Student: The target is a rhodanese-like domain-containing protein from Bacteroidota.

Target sequence: MITEESLRQFGVLIHEVRNVSSDEALALLSDGAVILDVRPLFESEYRRFDVKDVIYAPAEGYEYWVKNLPFDRCLIVADASGLKSRTIASRLLADGFRMVVNLSGGLVDWERRGAPVIVDKSKQLMGSCLCQLKPFYYKKRRE

Starting binder: SRERERERAIAYYKSEEGKRELLERLKEEGLDEYFDYYLEDLIWALEEGETYEEFIEYLKSLQ

This is the structural model for those sequences.
């Protein structure tokens, strides 16, 4: 059972926010934590954490979804790189949540360290910035 | 001023030239598959007062 006290054995406290590795996050998830994925939905539709318990809560909607979050579970706040999610984690702590950690390095580090992800390639065409750069990238490759 | 410099940096990395610079840098780190994600995070970091160099150093620290 995850408690405020047991969370102290995980990760590193940086600017009053506890940051956990992917391995630590997996351990917390097995003990009843839940990932709070604060990326825009089009990002999570393309690439998402392959774990049982994920709440999809884009950061811009904070005022609407925060009221529905479980107070009795550990929230692992995550985004792509761990920067925006750390800000959201700090905000949740200020709003009275007691079991909040940030996923250090976000989805990218999670995937690079071999933790499980789901990729839906059919969603890659939904506004990818790489598509916006194709003319430059394509031209450079053909020269 | 710092605020004016920050605004110029944000405008630059939203431009095609700035996006190309970021893409080439991410290729050097093996992270270019995640370009869309890191562009969003870079803009966020610049708005929070970080520099491009600090953002890149953060990404390197995760390696």
């Amino acid at each position: 059972m995850i408690t405020e006290e047991s969370l102290r054995q995980f990760g590193v406290l940086i600017h009053e926010v506890r940051n956990v590795s992917s391995d630590e996050a997996l351990a917390l998830l097995s003990d009843g934590a839940v990932i709070l994925d604060v990326r825009p939905l089009f990002e999570s539709e393309y690439r998402r954490f392959d774990v049982k318990d994920v709440i999809y809560a884009p950061a811009e909607g904070y005022e609407y979804w925060v009221k529905n979050l479980p107070f009795d579970r550990c929230l692992i706040v995550a985004d792509a790189s761990g920067l925006k999610s750390r800000t959201i984690a700090s905000r949740l702590l200020a709003d009275g949540f007691r079991m909040v950690v940030n996923l250090s390095g976000g989805l990218v580090d999670w995937e690079r360290r071999g933790a499980p992800v789901i990729v839906d390639k059919s969603k890659q065409l939904m506004g990818s910035c790489l598509c916006q750069l194709k003319p430059f990238y394509y031209k450079k490759r053909r020269e | 001023s710092r605020e004016r410099e920050r605004e110029r940096a944000i405008a630059y990395y939203k431009s095609e030239e700035g996006k190309r610079e970021l893409l080439e840098r991410l290729k050097e780190e093996g992270l270019d598959e995640y370009f869309d994600y890191y562009l969003e995070d870079l803009i966020w970091a610049l708005e929070e007062g970080e520099t491009y160099e600090e953002f890149i150093e953060y990404l390197k620290s995760l390696q």

Tutor: All structures and outcomes here come from a prediction model, so real binding may differ.

Student: The first trial makes the binder mutations Y34R+D36E, in a loop and helix 3. If the starting design acquires them, which way would binding move?

Tutor: The start has no reliable placement on the target, so neither old residue has known partners. Predicted binding moves downward, and the start remains the best design so far. The variant has no settled position either, so contacts can't explain the drop.

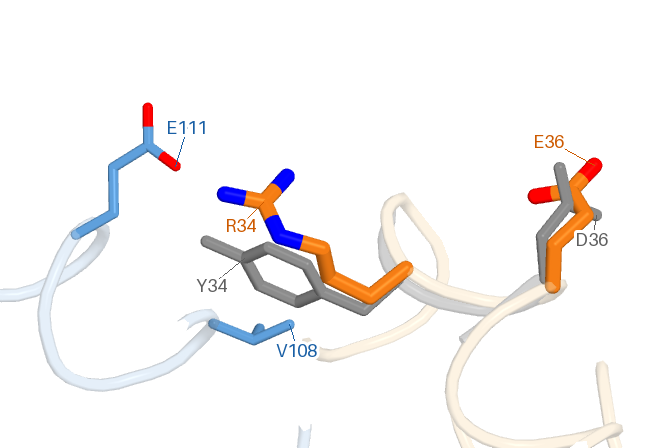
Y34R+D36E near target V108 and E111, with the old binder laid onto the new pose; old side chains are gray, new ones orange and target residues blue. Each close-up shows one of several predicted models, with close polar atoms joined by dashes; the description keeps to bonds found in a majority of the models.

Student: In which direction does E33R, in the binder's loop, push binding?

Tutor: E33 has no dependable contacts. Predicted binding stays put, and reversing the charge leaves the placement uncertain.

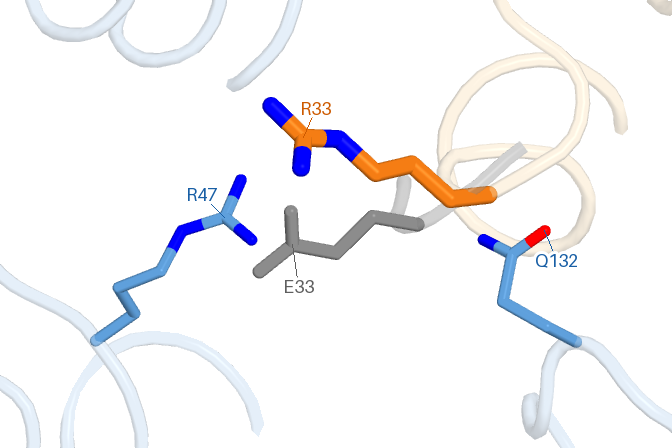
E33R with target R47 and Q132.

Student: Does E33M cost us anything?

Tutor: It replaces the same unplaced glutamate. No cost is predicted; binding holds. A hydrophobic side chain doesn't settle the pose either, and we keep E33.

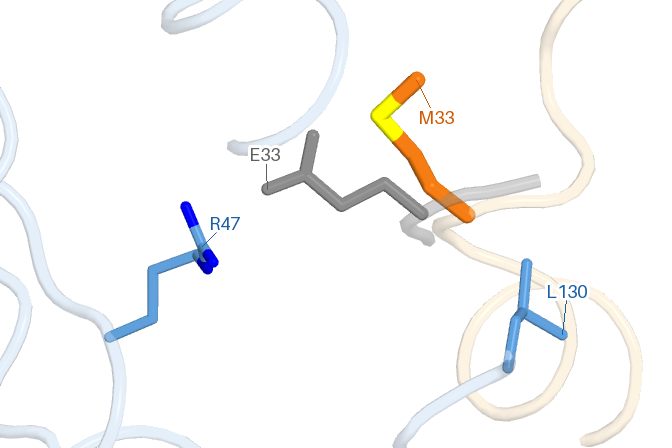
E33M with target R47 and L130.

Student: Is Y38T, in the binder's helix 3, worth pursuing?

Tutor: Y38 also has no assignable partners. No, the variant is predicted to bind worse. Threonine is smaller and less suited to a helix, but without a trustworthy pose the cause is open.

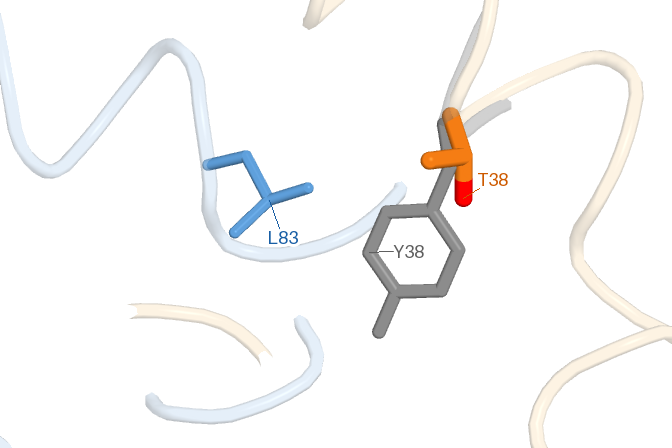
Y38T near target L83, with the old binder laid onto the new pose.

Student: Is the E50L variant predicted to bind more weakly than the best design so far, or more strongly?

Tutor: E50 is in a binder loop, with no established contacts. Much more strongly, the model predicts, and E50L is carried forward. The binder now has a defined position, yet L50 makes no lasting contact with the target. The effect may be indirect, perhaps through steadying the binder's fold.

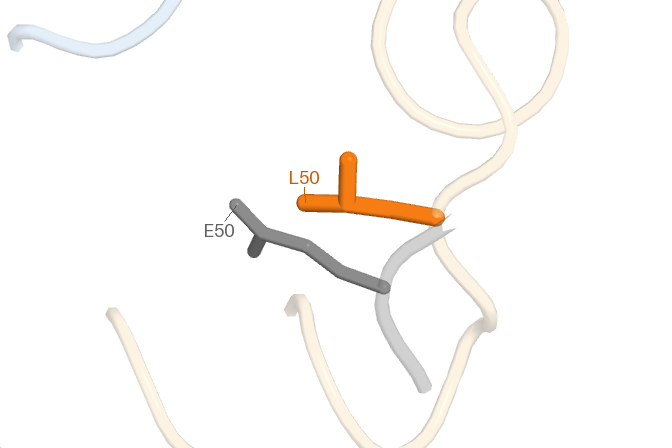
E50L, with no target residue close enough to draw.

Student: Does Y34A strengthen the binder's predicted hold?

Tutor: Binder Y34 now rests against target R47, V108, E111 and R112, and hydrogen-bonds to E111. No, predicted binding gets far weaker, and the pose becomes uncertain. The ring probably anchors the loop across valine and the long stems of those charged residues, a surface alanine cannot cover.

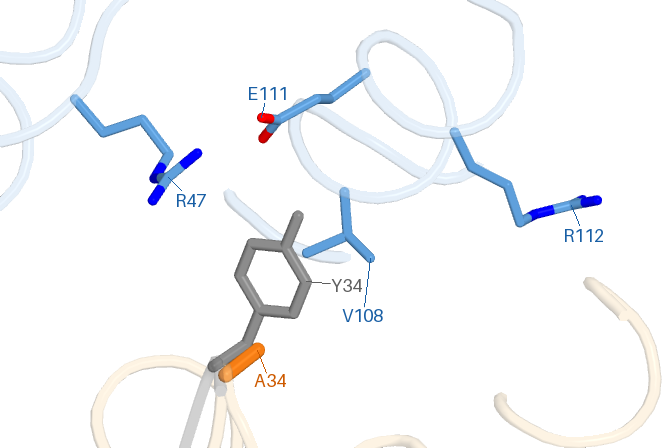
Y34A with target R47, V108, E111 and R112.

Student: If the binder acquires Y58D, in helix 4, where does binding go?

Tutor: Y58 lies against target S81 and L83 and hydrogen-bonds to the S81 backbone. Sharply downward, by prediction, with no reliable placement left. Aspartate is probably too short for that bond, and its charge is a poor match for leucine.

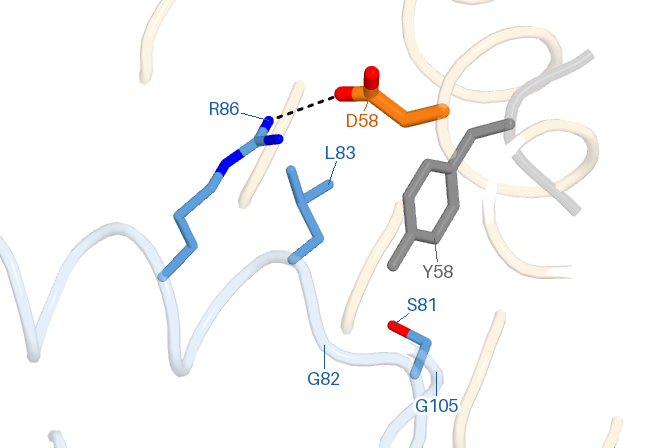
Y58D with target S81, G82, L83, R86 and G105.

Student: Which way does L39F+E40S, in helix 3, push binding?

Tutor: Binder L39 has no regular partner, while E40 touches target P40 and sits near the like-charged target E43. Downward, in the prediction. F39 finds no partner and S40 only grazes E43. Binder R20 also loses target F136, and binder D36 loses target L125 and its bond to G127. Any relief of repulsion seems outweighed, though neither mutation can be blamed alone.

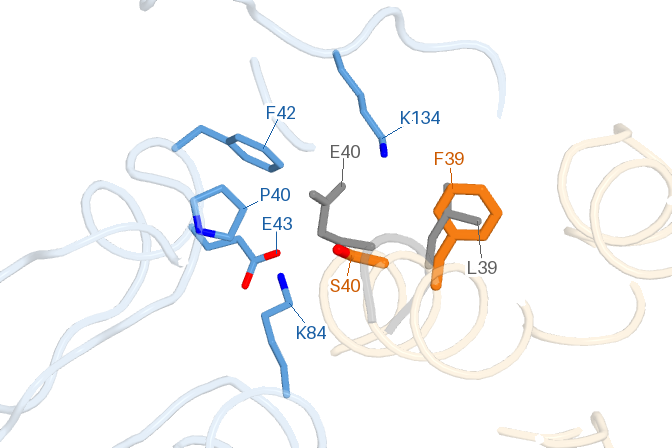
L39F+E40S with target P40, F42, E43, K84 and K134.

Student: Is there a cost to R20I, in helix 2?

Tutor: Binder R20 leans on target F136. No cost is expected; binding holds. I20 touches target L133 instead, apparently trading one nonpolar contact for another. R20 stays.

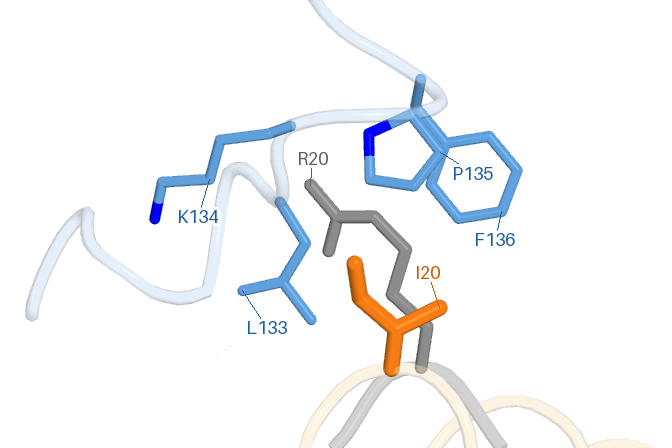
R20I with target L133, K134, P135 and F136.

Student: Is L62N, in helix 4, worth pursuing?

Tutor: Binder L62 meets target G105, and its backbone hydrogen-bonds to target R113. Not for binding, which is predicted to be about unchanged. N62 keeps G105 and bonds to the target's S81 backbone in place of R113, seemingly an even exchange. L62 stays.

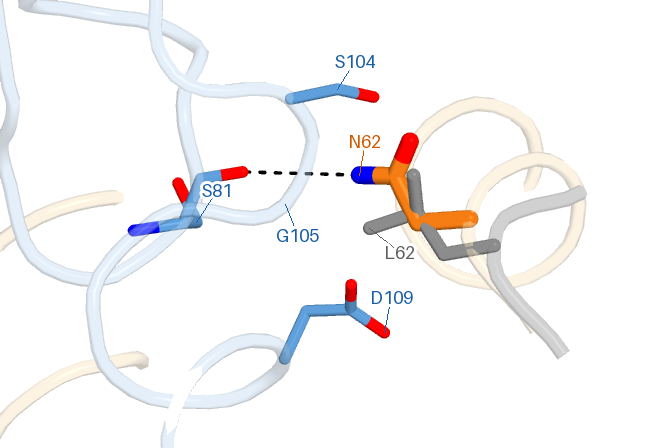
L62N with target S81, S104, G105 and D109.

Student: Would the D36N variant be expected to bind more weakly or more strongly?

Tutor: Binder D36 nestles against target L125 and G127, hydrogen-bonding to the G127 backbone and to both backbone and side chain of S128. Predicted binding is weaker. N36 merely brushes target Q132 and L133. Binder R20 loses target F136, and binder Y37 loses its bond to the target's E43 backbone. The amide apparently gives up aspartate's bonds without gaining a useful replacement.

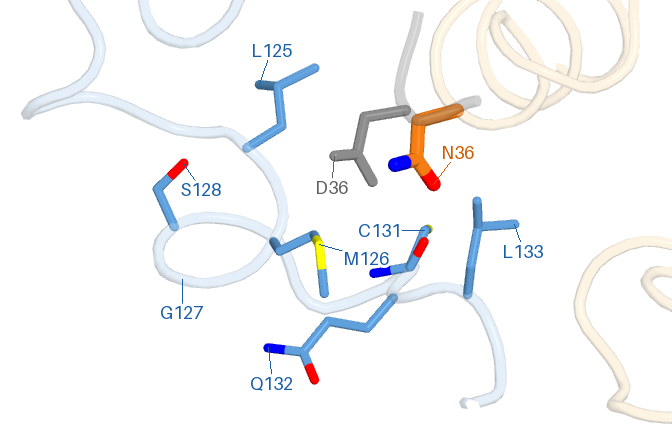
D36N with target L125, G127, S128, Q132 and L133.

Student: Does L23K, in helix 2, strengthen the modelled hold?

Tutor: Binder L23 sits against target L130. No, predicted binding gets weaker. K23 has no stable partner, and three other contacts go: binder R20 with target F136, binder Y34's bond to target E111, and binder D36's packing against target G127. A charge here may disturb how helix 2 sits.

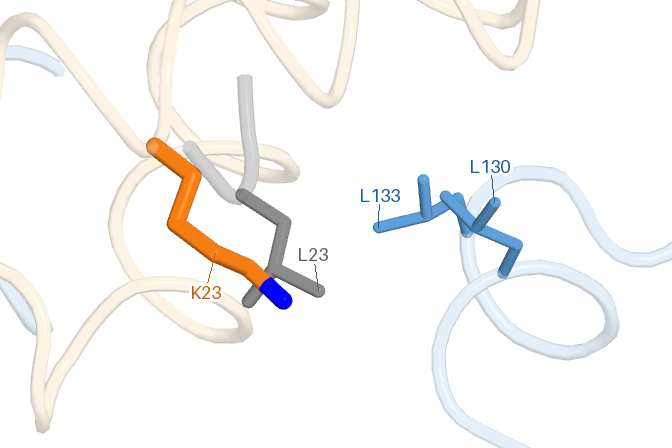
L23K with target L130 and L133.

Student: If the best design so far acquires Y37D+L39F, how would binding move?

Tutor: Binder Y37, in helix 3, touches target E43, R47, A80 and L125 and hydrogen-bonds to the backbones of E43 and R47. L39 has no regular partner. Far downward, says the prediction, and the pose is no longer dependable. Losing so connected a ring could matter, but the two mutations aren't separated here.

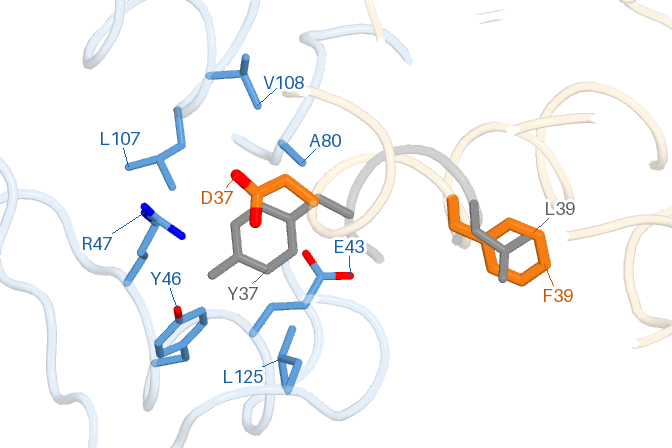
Y37D+L39F laid onto the earlier design's pose, with target E43, R47, A80 and L125.

Student: In which direction does D36F+Y37D push binding?

Tutor: Binder D36 holds the target's L125, G127 and S128, and Y37 has the contacts just described. Strongly upward, by prediction, and both mutations are carried forward. F36 packs against target F42, while D37 forms salt bridges with target R39 and R47, despite the nearby negative E43. Ring against ring and acid against arginines plausibly make a better fit. Since Y37D fared badly alongside L39F, its company seems to matter, and the credit goes to the pair.

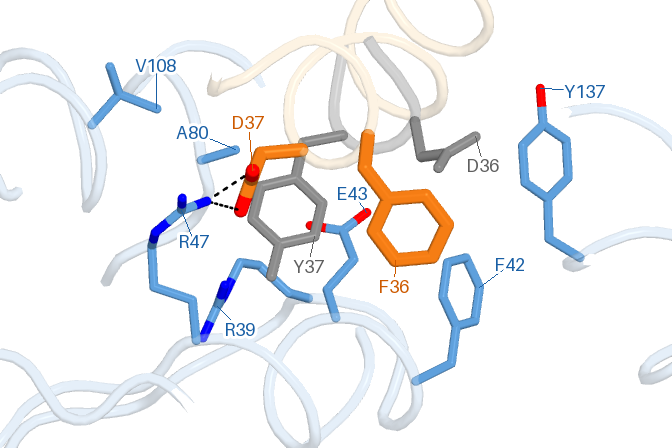
D36F+Y37D with target R39, F42, E43 and R47.

Student: Does L39F alone cost us anything now?

Tutor: Binder L39 still has no consistent target contact. Yes, some predicted binding is lost. F39 gains no partner, and binder Q63 loses its hydrogen bond to target R112. The ring may crowd the binder's own packing, which would fit both earlier variants containing it.

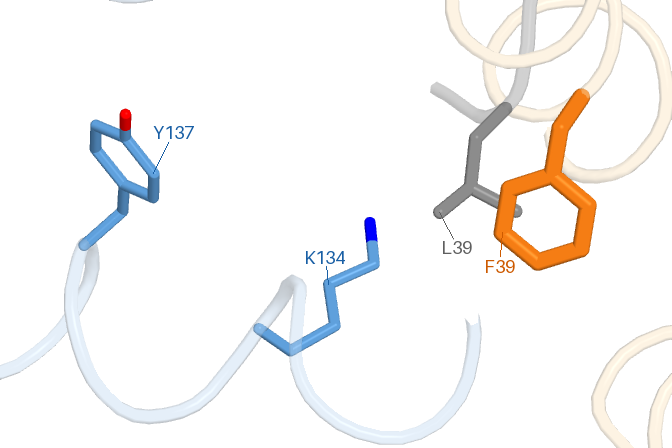
L39F with target K134 and Y137.

Student: Is L22F, in helix 2, worth pursuing?

Tutor: Binder L22 has no lasting contact with the target. Yes, the variant is predicted to bind better, and we keep it. F22 has no such contact either, but binder F36 gains packing against target E43, and binder D37 no longer sits close to that like charge. Binder Y34 loses its bond to target E111. The larger ring may shift the helices from within.

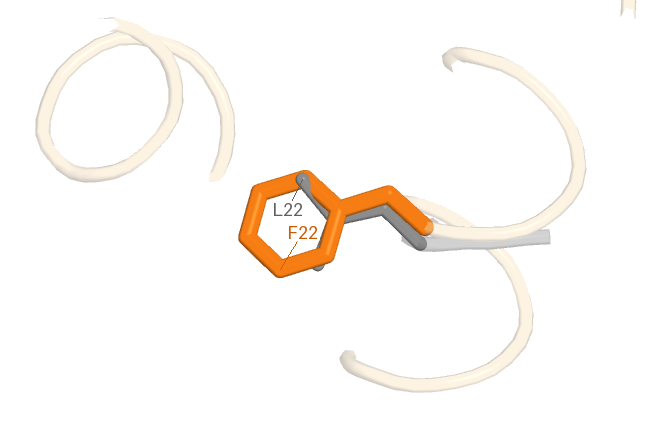
L22F, with no target residue close enough to draw.

Student: Is the L23R variant predicted to bind more weakly or more strongly?

Tutor: In this design, binder L23 has no steady partner on the target. More weakly, the model predicts, so leucine stays. R23 finds no partner, although binder Y34 regains its bond to target E111, so contacts don't explain the loss. As with lysine, the charge may unsettle the binder's own packing.

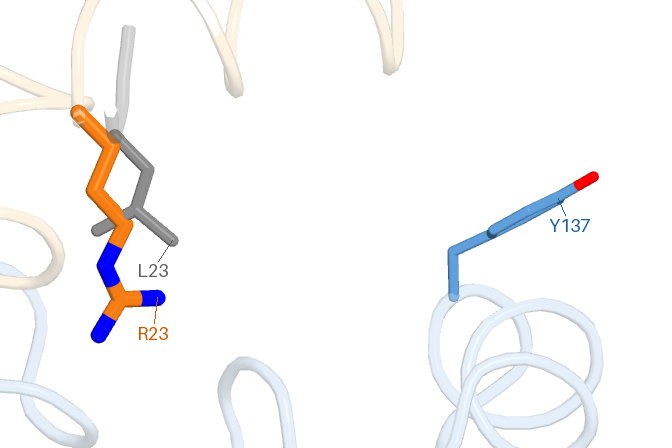
L23R with target Y137.

Student: Which design is best overall?

Tutor: The one carrying L22F+D36F+Y37D+E50L. It has a confidently modelled interface and is predicted to bind far better than the start.

Final binder: SRERERERAIAYYKSEEGKREFLERLKEEGLDEYFFDYLEDLIWALEEGLTYEEFIEYLKSLQ

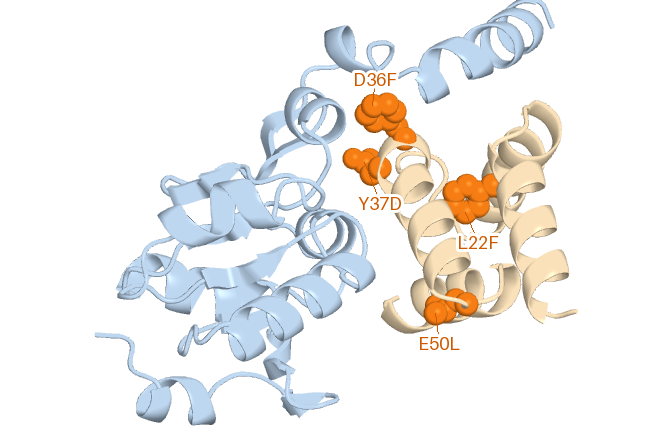
The final complex, with the target pale blue, the binder pale orange and side chains that differ from the start as orange spheres.

Student: What does this target want from a binder?

Tutor: The predictions favor aromatic anchors: binder Y34 across target R47, V108, E111 and R112, and binder Y58 against target S81 and L83. They also favor a ring at binder position 36, by target F42, E43 and Y46, together with an acid at 37, bridging target R39 and R47.

Other modelled contacts support these, though their individual worth is less clear. Binder Y38 covers target A80, S81 and V108, and binder W44 and F55 meet target L83. Binder D41 hydrogen-bonds to target S81, and binder Q63 to target R112.

Away from direct contact, the predictions favor phenylalanine at binder position 22 and leucine at 50. Positions 20 and 62, which do touch the target, tolerate the replacements tried. The predictions argue against shrinking the tyrosines at 34, 38 and 58, putting a positive charge at 23, or placing phenylalanine at 39.